Biochemist: Which surface does this 73-residue minibinder cover on its target, a plasmid stabilization protein from Planctomycetota?

Target: MKVRLHNEAVVEAEEAARWYSKQQRGLGKEFTQELKRSLCSLRANPTRLPLLETAPRNVEVRRLLMARFPYKIIFEMIQNEVVVLAVAHGSRRPNYWLKRRSSTS

Starting binder: QDDEFTEENLRKLEAVAEIAAEFIRENGLDEDDFDEILLDFAREEGGMSSTQVYNALANGDDAIDEVQDRLRR

Backbone model:
């Protein structure tokens, strides 16, 4: 299935990798590797991933927990594409990404 | 057969990936740094936006993985 990342999700991924690089040598690289693995999983089998429990009613988004890092990838499925709305640290406010949904255009 | 990514952007990222691999080999760098170096080169030398690069990685993983695998041989 084709995967698209919202531009703001890309910014979040880059910020996370930079932040981990400042904390420990090589850690930003490891974050990027785990993100790449997560994106591959989204392409392969996105429907097996659970719906996001904190999402508002009638908002159908799913989440993938990244291995090793306290991040989740929040995505929706539209017209047989996966749209990544956020690469979200677990401490972020619930639903801060809602404005990014394509159905709000 | 062309609905994942523009072929021009994929070819550009693959060309940059070859350059990044050569840079790693020539400088004796760690092959595990490939993804980070690729991202830097794609933006700075390839003129790609971060969005273009991440979308290419998400949809063109097999091509980029092949370049990285050749590094490890």
């Amino acid at each position: 299935m084709k995967v698209r990342l919202h531009n703001e999700a890309v910014v979040e991924a880059e910020e996370a990798a930079r932040w981990y690089s400042k904390q420990q040598r090589g850690l930003g690289k490891e974050f990027t590797q785990e993100l790449k693995r997560s994106l591959c999983s989204l392409r392969a089998n996105p429907t097996r991933l659970p719906l996001l429990e904190t999402a508002p009613r009638n908002v159908e988004v799913r989440r993938l927990l990244m291995a090793r890092f306290p991040y989740k990838i929040i995505f929706e499925m539209i017209q047989n594409e996966v749209v990544v709305l956020a690469v979200a640290h677990g401490s972020r406010r619930p639903n801060y990404w809602l404005k990014r949904r394509s159905s709000t255009s | 057969q062309d609905d994942e990514f523009t072929e021009e952007n994929l070819r550009k990222l693959e060309a940059v990936a070859e350059i990044a691999a050569e840079f790693i080999r020539e400088n004796g760098l760690d092959e595990d740094d490939f993804d980070e170096i690729l991202l830097d080169f794609a933006r700075e030398e390839g003129g790609m936006s971060s969005t273009q690069v991440y979308n290419a990685l998400a949809n063109g993983d097999d091509a980029i993985d092949e370049v990285q695998d050749r590094l490890r041989r």

Structural biologist: It covers a helical face and the neighbouring strand. All structures and binding outcomes here are computed, not measured. The binder's second helix forms salt bridges with target K29, K36 and E14. Its third helix sets Y54 against target V10, A13, E14 and L35, while binder N55 and N59 hydrogen-bond to the strand's backbone.

Biochemist: Is L39->A/R43->I a mutant I'd regret ordering?

Structural biologist: Probably; predicted binding gets worse. In the starting second helix, R43 pairs with target E14 and L39 grazes target T32. The mutant has no reliable placement, plausibly because isoleucine cannot keep that salt bridge, though either substitution could contribute.

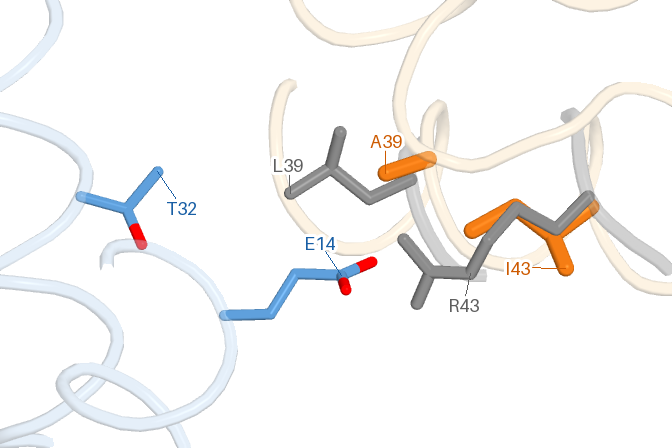
Binder L39->A/R43->I is shown near target E14 and T32, with old side chains gray, new ones orange and target residues blue. Here and below, any dashes link polar atoms that lie close in one sampled model; the description keeps to bonds found in a majority of the models.

Biochemist: Does E36->Y/N59->D help or hurt?

Structural biologist: It hurts, by prediction, and leaves the binding arrangement uncertain. Binder E36 only skims target S21 and K29, but N59 hydrogen-bonds to the backbone of target V3. Aspartate lacks asparagine's side-chain hydrogen-bond donor, which may matter there.

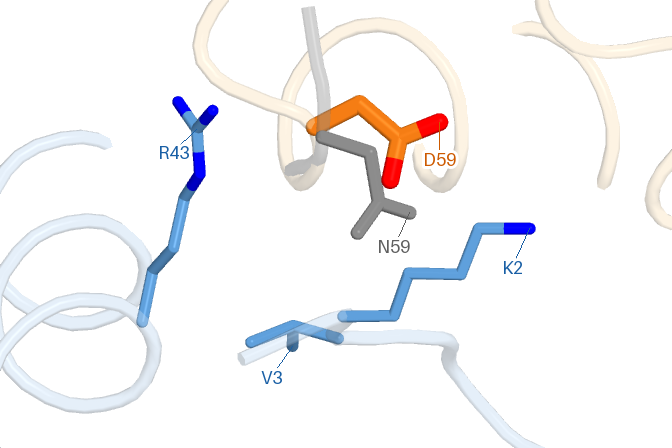
Binder N59->D is shown with target K2, V3 and R43.

Biochemist: Following E36->N/D61->T, how does the binder compare with the current lead?

Structural biologist: It is expected to bind comparably. Binder N36 rests against target K29, while T61, on the third helix, meets target K36 and hydrogen-bonds to target R43. These replace glancing contacts without evident benefit, so the starting design stays.

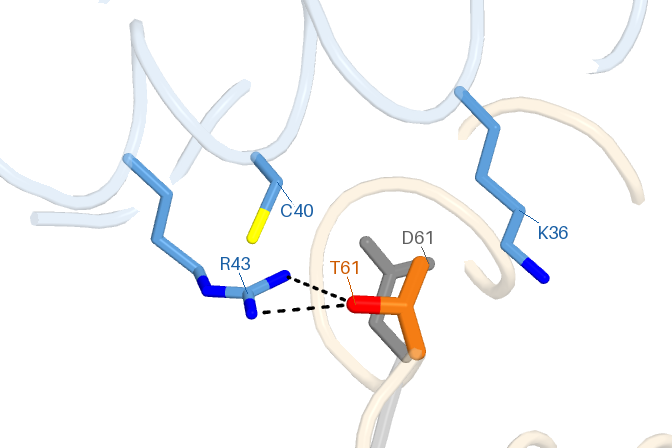
Binder D61->T is shown with target K36, C40 and R43.

Biochemist: Does D33->L/I64->Y sacrifice binding strength?

Structural biologist: Yes, predicted strength drops, and no dependable complex emerges. Leucine cannot replace binder D33's salt bridge to target K29. Binder I64 has no stable target contact, but a bulky tyrosine there could also be responsible.

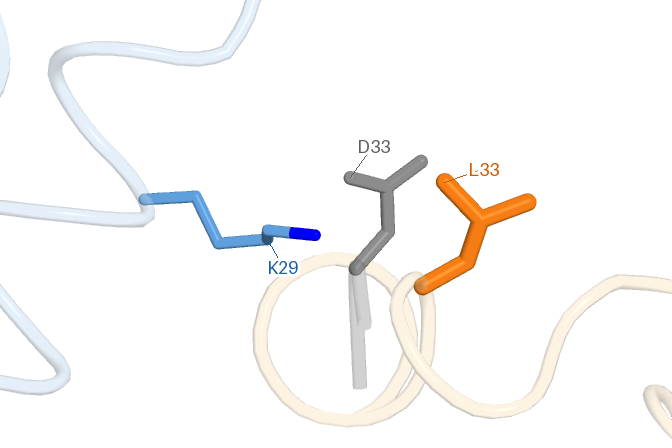
Binder D33->L is shown with target K29.

Biochemist: Summarise the binding consequence of D3->F/D62->E.

Structural biologist: Reduced binding, as modelled. Neither binder D3, in the opening loop, nor D62, in the third helix, holds the target steadily, and the mutant's position is unresolved. The contacts don't explain this result.

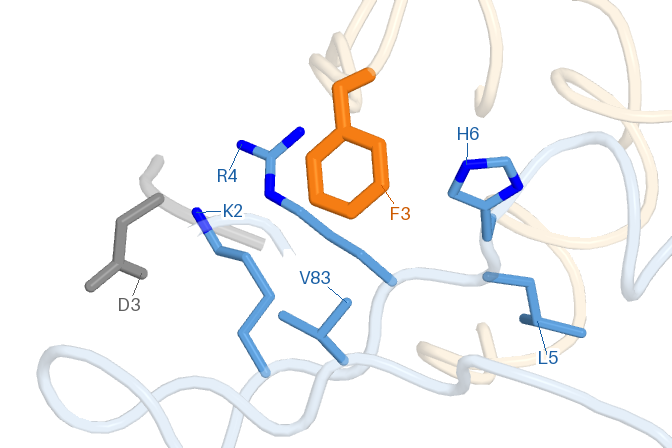
Binder D3->F is laid onto the earlier design's pose near target K2, R4, L5, H6 and V83.

Biochemist: Does E4->Q/D32->Q/N59->D strengthen or weaken the complex?

Structural biologist: It weakens the predicted complex, leaving no trustworthy geometry. Binder E4 has no regular partner, whereas D32 touches target K29 and makes a backbone hydrogen bond to target Q33. N59->D again accompanies a loss, suggesting that the strand prefers the amide, although that substitution never appears alone.

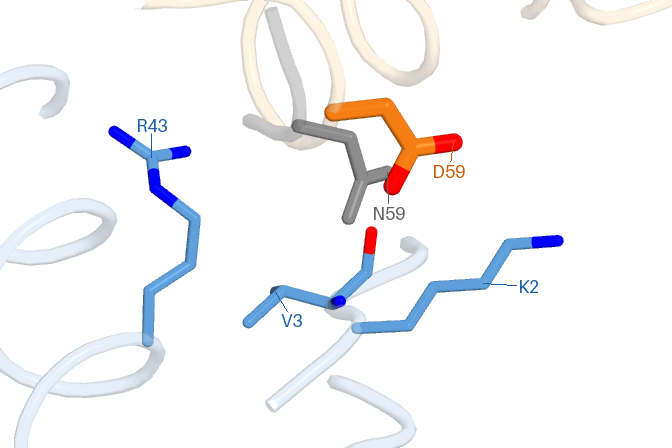
Binder N59->D is shown beside target K2, V3 and R43.

Biochemist: Would I regret ordering D32->M/D62->N?

Structural biologist: Not really; computed binding is about the same. Binder M32 lies against target G26 and K29, giving up the bond to target Q33, and N62 has no steady contact. Binder D35 and T51 gain contacts with target T32 and V10, respectively, but the mutant isn't kept.

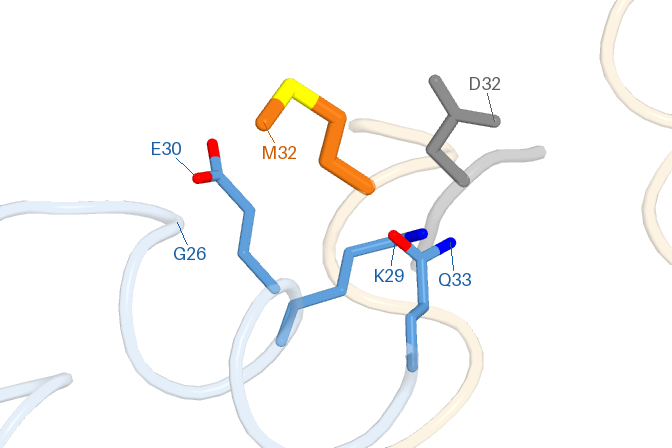
Binder D32->M is shown with target G26, K29, E30 and Q33.

Biochemist: Does D35->L/A63->E help or hurt?

Structural biologist: It helps predicted binding and becomes the current lead. Binder position 35, on the second helix, trades a salt bridge with target K36 for packing against target T32, Q33 and K36. Leucine probably suits the carbon-rich parts of those polar side chains. Elsewhere, binder T51 gains target V10 and Y54 loses target A13. Position 63 stays off the interface, though its contribution isn't separated.

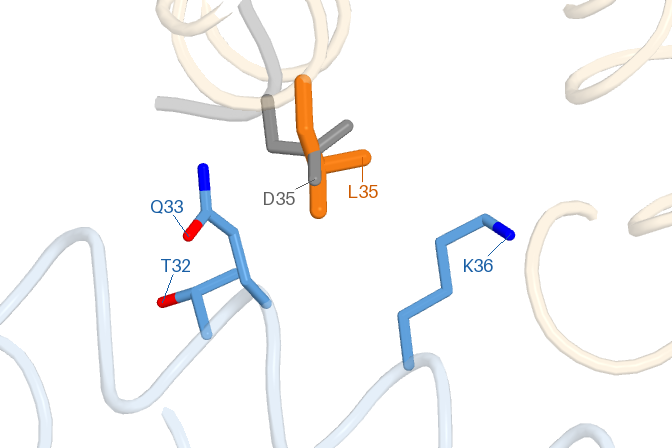
Binder D35->L is shown with target T32, Q33 and K36.

Biochemist: After D32->N/L39->K, how does binding compare with the current lead?

Structural biologist: It is predicted to be similar, so neither substitution is retained. Both positions only brush the target, before and after. Binder E36 gains a hydrogen bond to target T32 and Y54 reaches target L5 and A13, perhaps offsetting binder S50's lost bond to target E14.

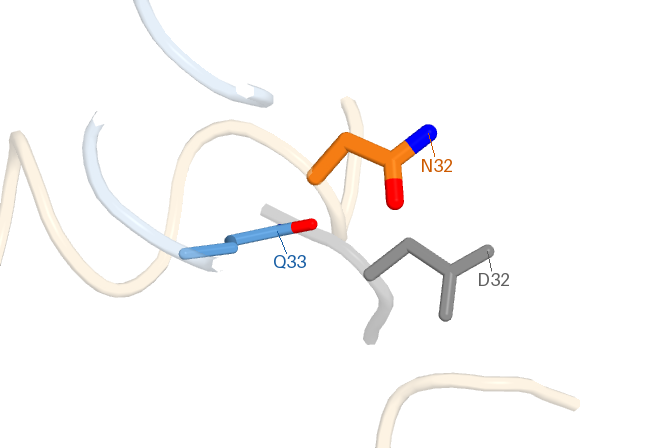
Binder D32->N is shown with target Q33.

Biochemist: Does Y54->K/D61->L cost binding strength?

Structural biologist: Yes, the predicted loss is large, with no convincing docked arrangement. Lysine puts a charge where the binder's ring meets target V10, E14 and L35, a partly hydrophobic patch. Leucine also removes binder D61's salt bridge to target R43, so the blame may be shared.

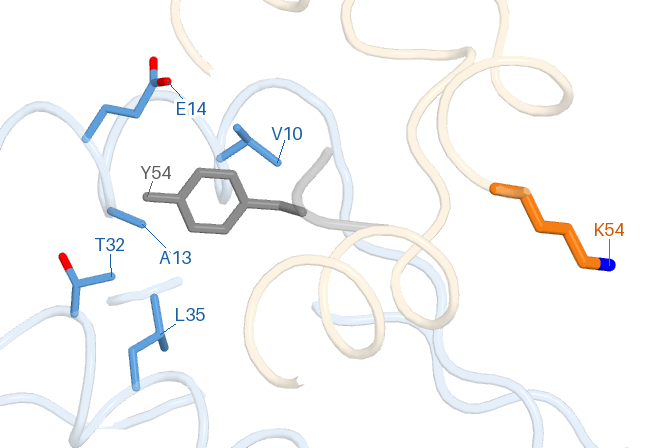
Binder Y54->K is laid onto the earlier design's pose near target V10, A13, E14, T32 and L35.

Biochemist: Sum up what E36->M/L39->M does to binding.

Structural biologist: Enhanced binding is predicted, making this the current lead. Binder M36 keeps the contact with target K29 and adds target T32, while M39 turns a marginal touch on that threonine into packing. Flexible, nonpolar methionines may extend the patch begun by binder L35. Binder Y54 also gains target L5 and A13.

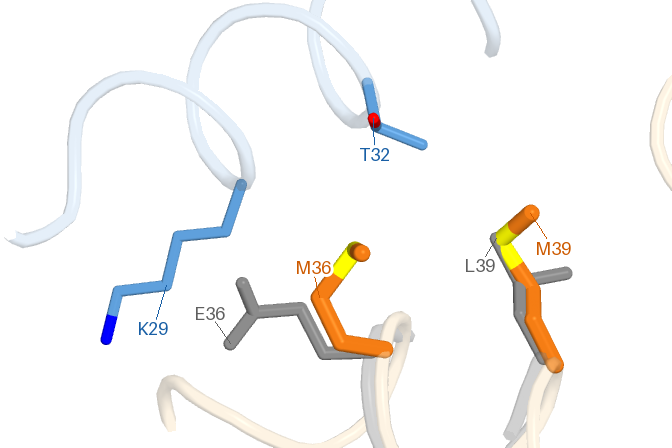
Binder E36->M/L39->M is shown with target K29 and T32.

Biochemist: Does D30->V/Y54->A/L57->Q strengthen or weaken the complex?

Structural biologist: It greatly weakens the modelled complex, which has no settled orientation. Alanine removes the ring spanning target L5, V10, A13, E14 and L35, while glutamine replaces a leucine lying against target K36. Both could cost nonpolar contact. Binder D30, in a loop, hardly reaches target K29.

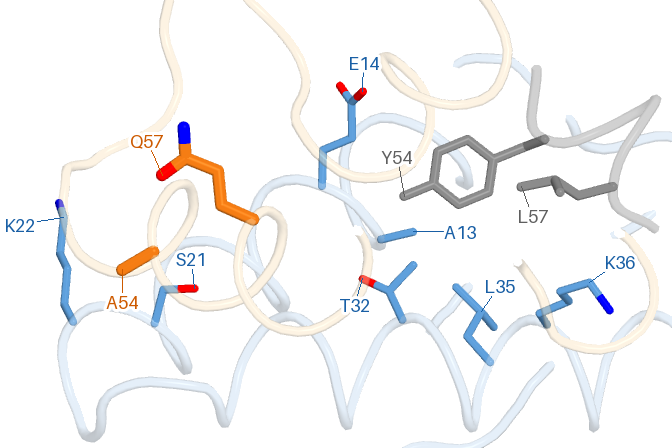
Binder Y54->A/L57->Q is laid onto the earlier design's pose near target residues including A13, E14, L35 and K36.

Biochemist: Is D3->H/L35->V/I64->M an order I'd regret?

Structural biologist: Probably; predicted binding gets far worse. Binder V35 merely grazes target T32 and K36 and loses Q33, suggesting that valine lacks leucine's reach. Binder positions 3 and 64 have faint contacts at most, before or after, but cannot be ruled out.

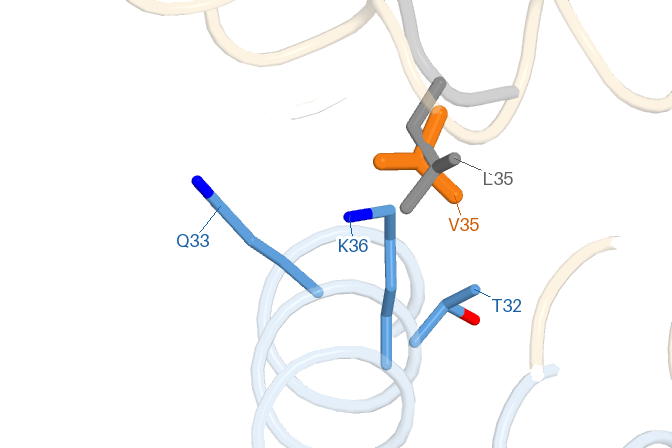
Binder L35->V is shown with target T32, Q33 and K36.

Biochemist: Does Q1->V/Y54->E help or hurt?

Structural biologist: It hurts badly in the prediction, and the binder cannot be placed reliably. Its terminal Q1 has no lasting contact. The likelier cause is replacing the aromatic ring with a negative charge beside hydrophobic residues and target E14.

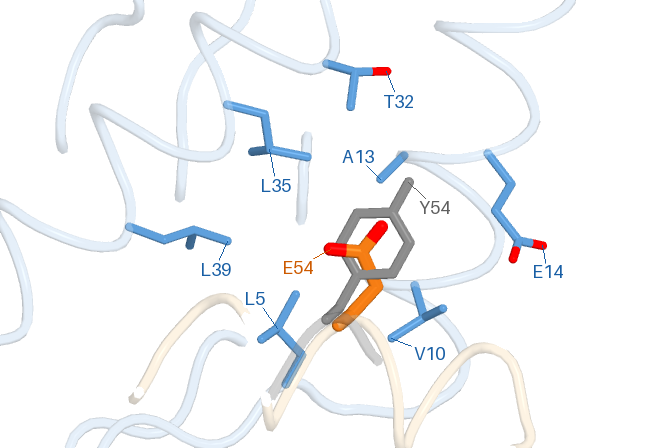
Binder Y54->E is shown with target residues including L5, V10, A13, E14 and L35.

Biochemist: Following E7->Q/Y54->M/Q68->N, how does the mutant compare with the current lead?

Structural biologist: It is expected to bind far worse. Binder M54 keeps target V10 and L35 but loses L5, A13 and E14, so hydrophobicity alone seems insufficient. The second helix also loses its salt bridge to target K29 and some packing against target T32. Binder position 7 stays out of contact, and 68 loses a faint touch on target Q33.

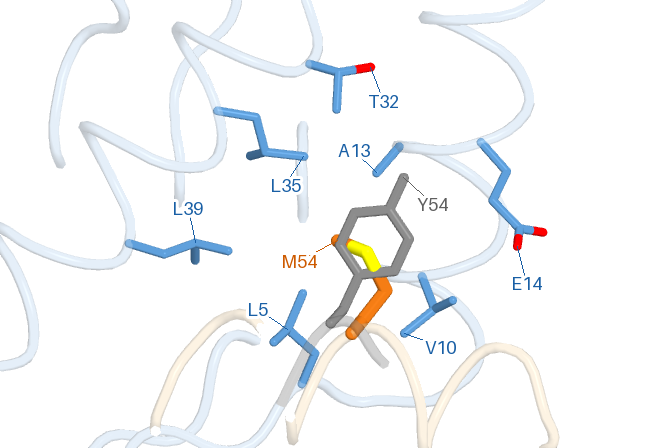
Binder Y54->M is shown with target residues including L5, V10, A13, E14 and L35.

Biochemist: Does Y54->L/D61->R sacrifice binding strength?

Structural biologist: Yes, computed strength falls sharply, with no clear binding mode. Leucine probably cannot cover the same surface as tyrosine's broad ring. Arginine also replaces binder D61's attraction to target R43 with possible repulsion.

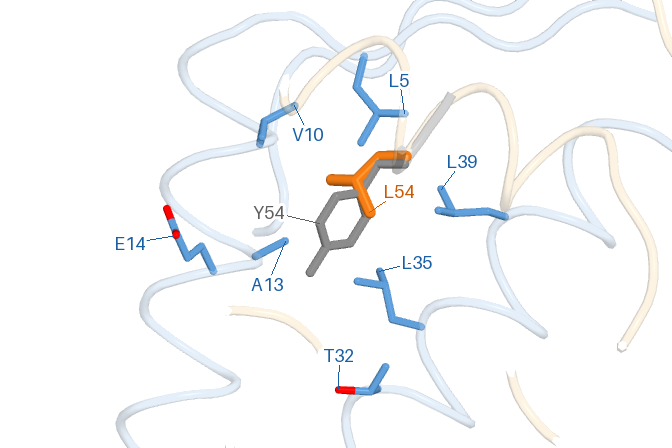
Binder Y54->L is shown with target residues including L5, V10, A13, E14 and L35.

Biochemist: Summarise the binding consequence of D32->G/S49->T/D61->G.

Structural biologist: Greatly enhanced binding is predicted, and this becomes the current lead. Binder position 32 exchanges a slight touch on target K29 for a backbone hydrogen bond to target Q33. G61 gives up the salt bridge to target R43 and only skims target K36 and C40, while binder N59 gains a backbone hydrogen bond with that arginine. Loop position 49 remains without a steady partner. Removing side chains may let the helices settle closer, but no substitution can be credited alone.

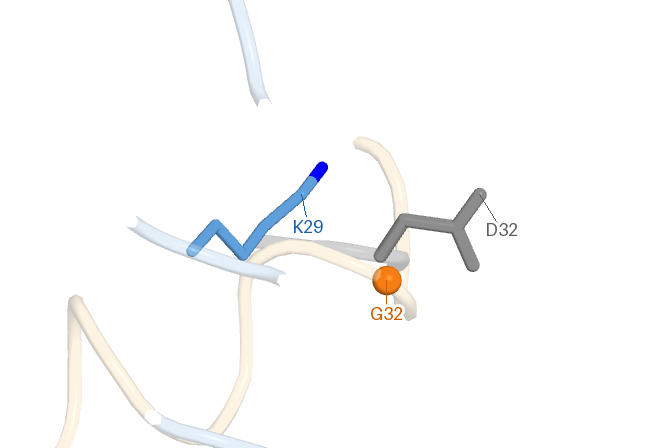
Binder D32->G is shown with target K29.

Biochemist: Which design comes out best overall?

Structural biologist: The one carrying D32->G/D35->L/E36->M/L39->M/S49->T/D61->G/A63->E. It is predicted to bind far better than the start, with a confidently modelled interface.

Final binder: QDDEFTEENLRKLEAVAEIAAEFIRENGLDEGDFLMILMDFAREEGGMTSTQVYNALANGGDEIDEVQDRLRR

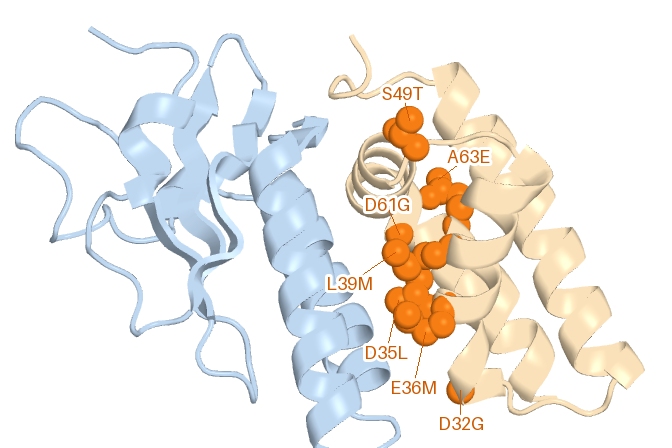
The final complex shows the target in pale blue and the binder in pale orange, with side chains that differ from the start as orange spheres.

Biochemist: So what does this target want from a binder?

Structural biologist: The predictions favor tyrosine at binder position 54, against target L5, V10, A13 and E14. They favor nonpolar side chains with enough reach at 35, 36 and 39, here leucine and two methionines, covering target K29, T32, Q33 and K36. Glycines at 32 and 61 are favored as part of a combination with T49.

Around these, the best model keeps salt bridges from binder D33, R43 and D65 to target K29, E14 and K36, respectively, and hydrogen bonds from binder N55 and N59 to the strand's backbone.

The predictions argue against replacing binder Y54 with small, charged or aliphatic residues, shortening L35 to valine, putting aspartate at 59, or making binder D33 or R43 nonpolar. Each warning is an inference, because every mutant carries several substitutions.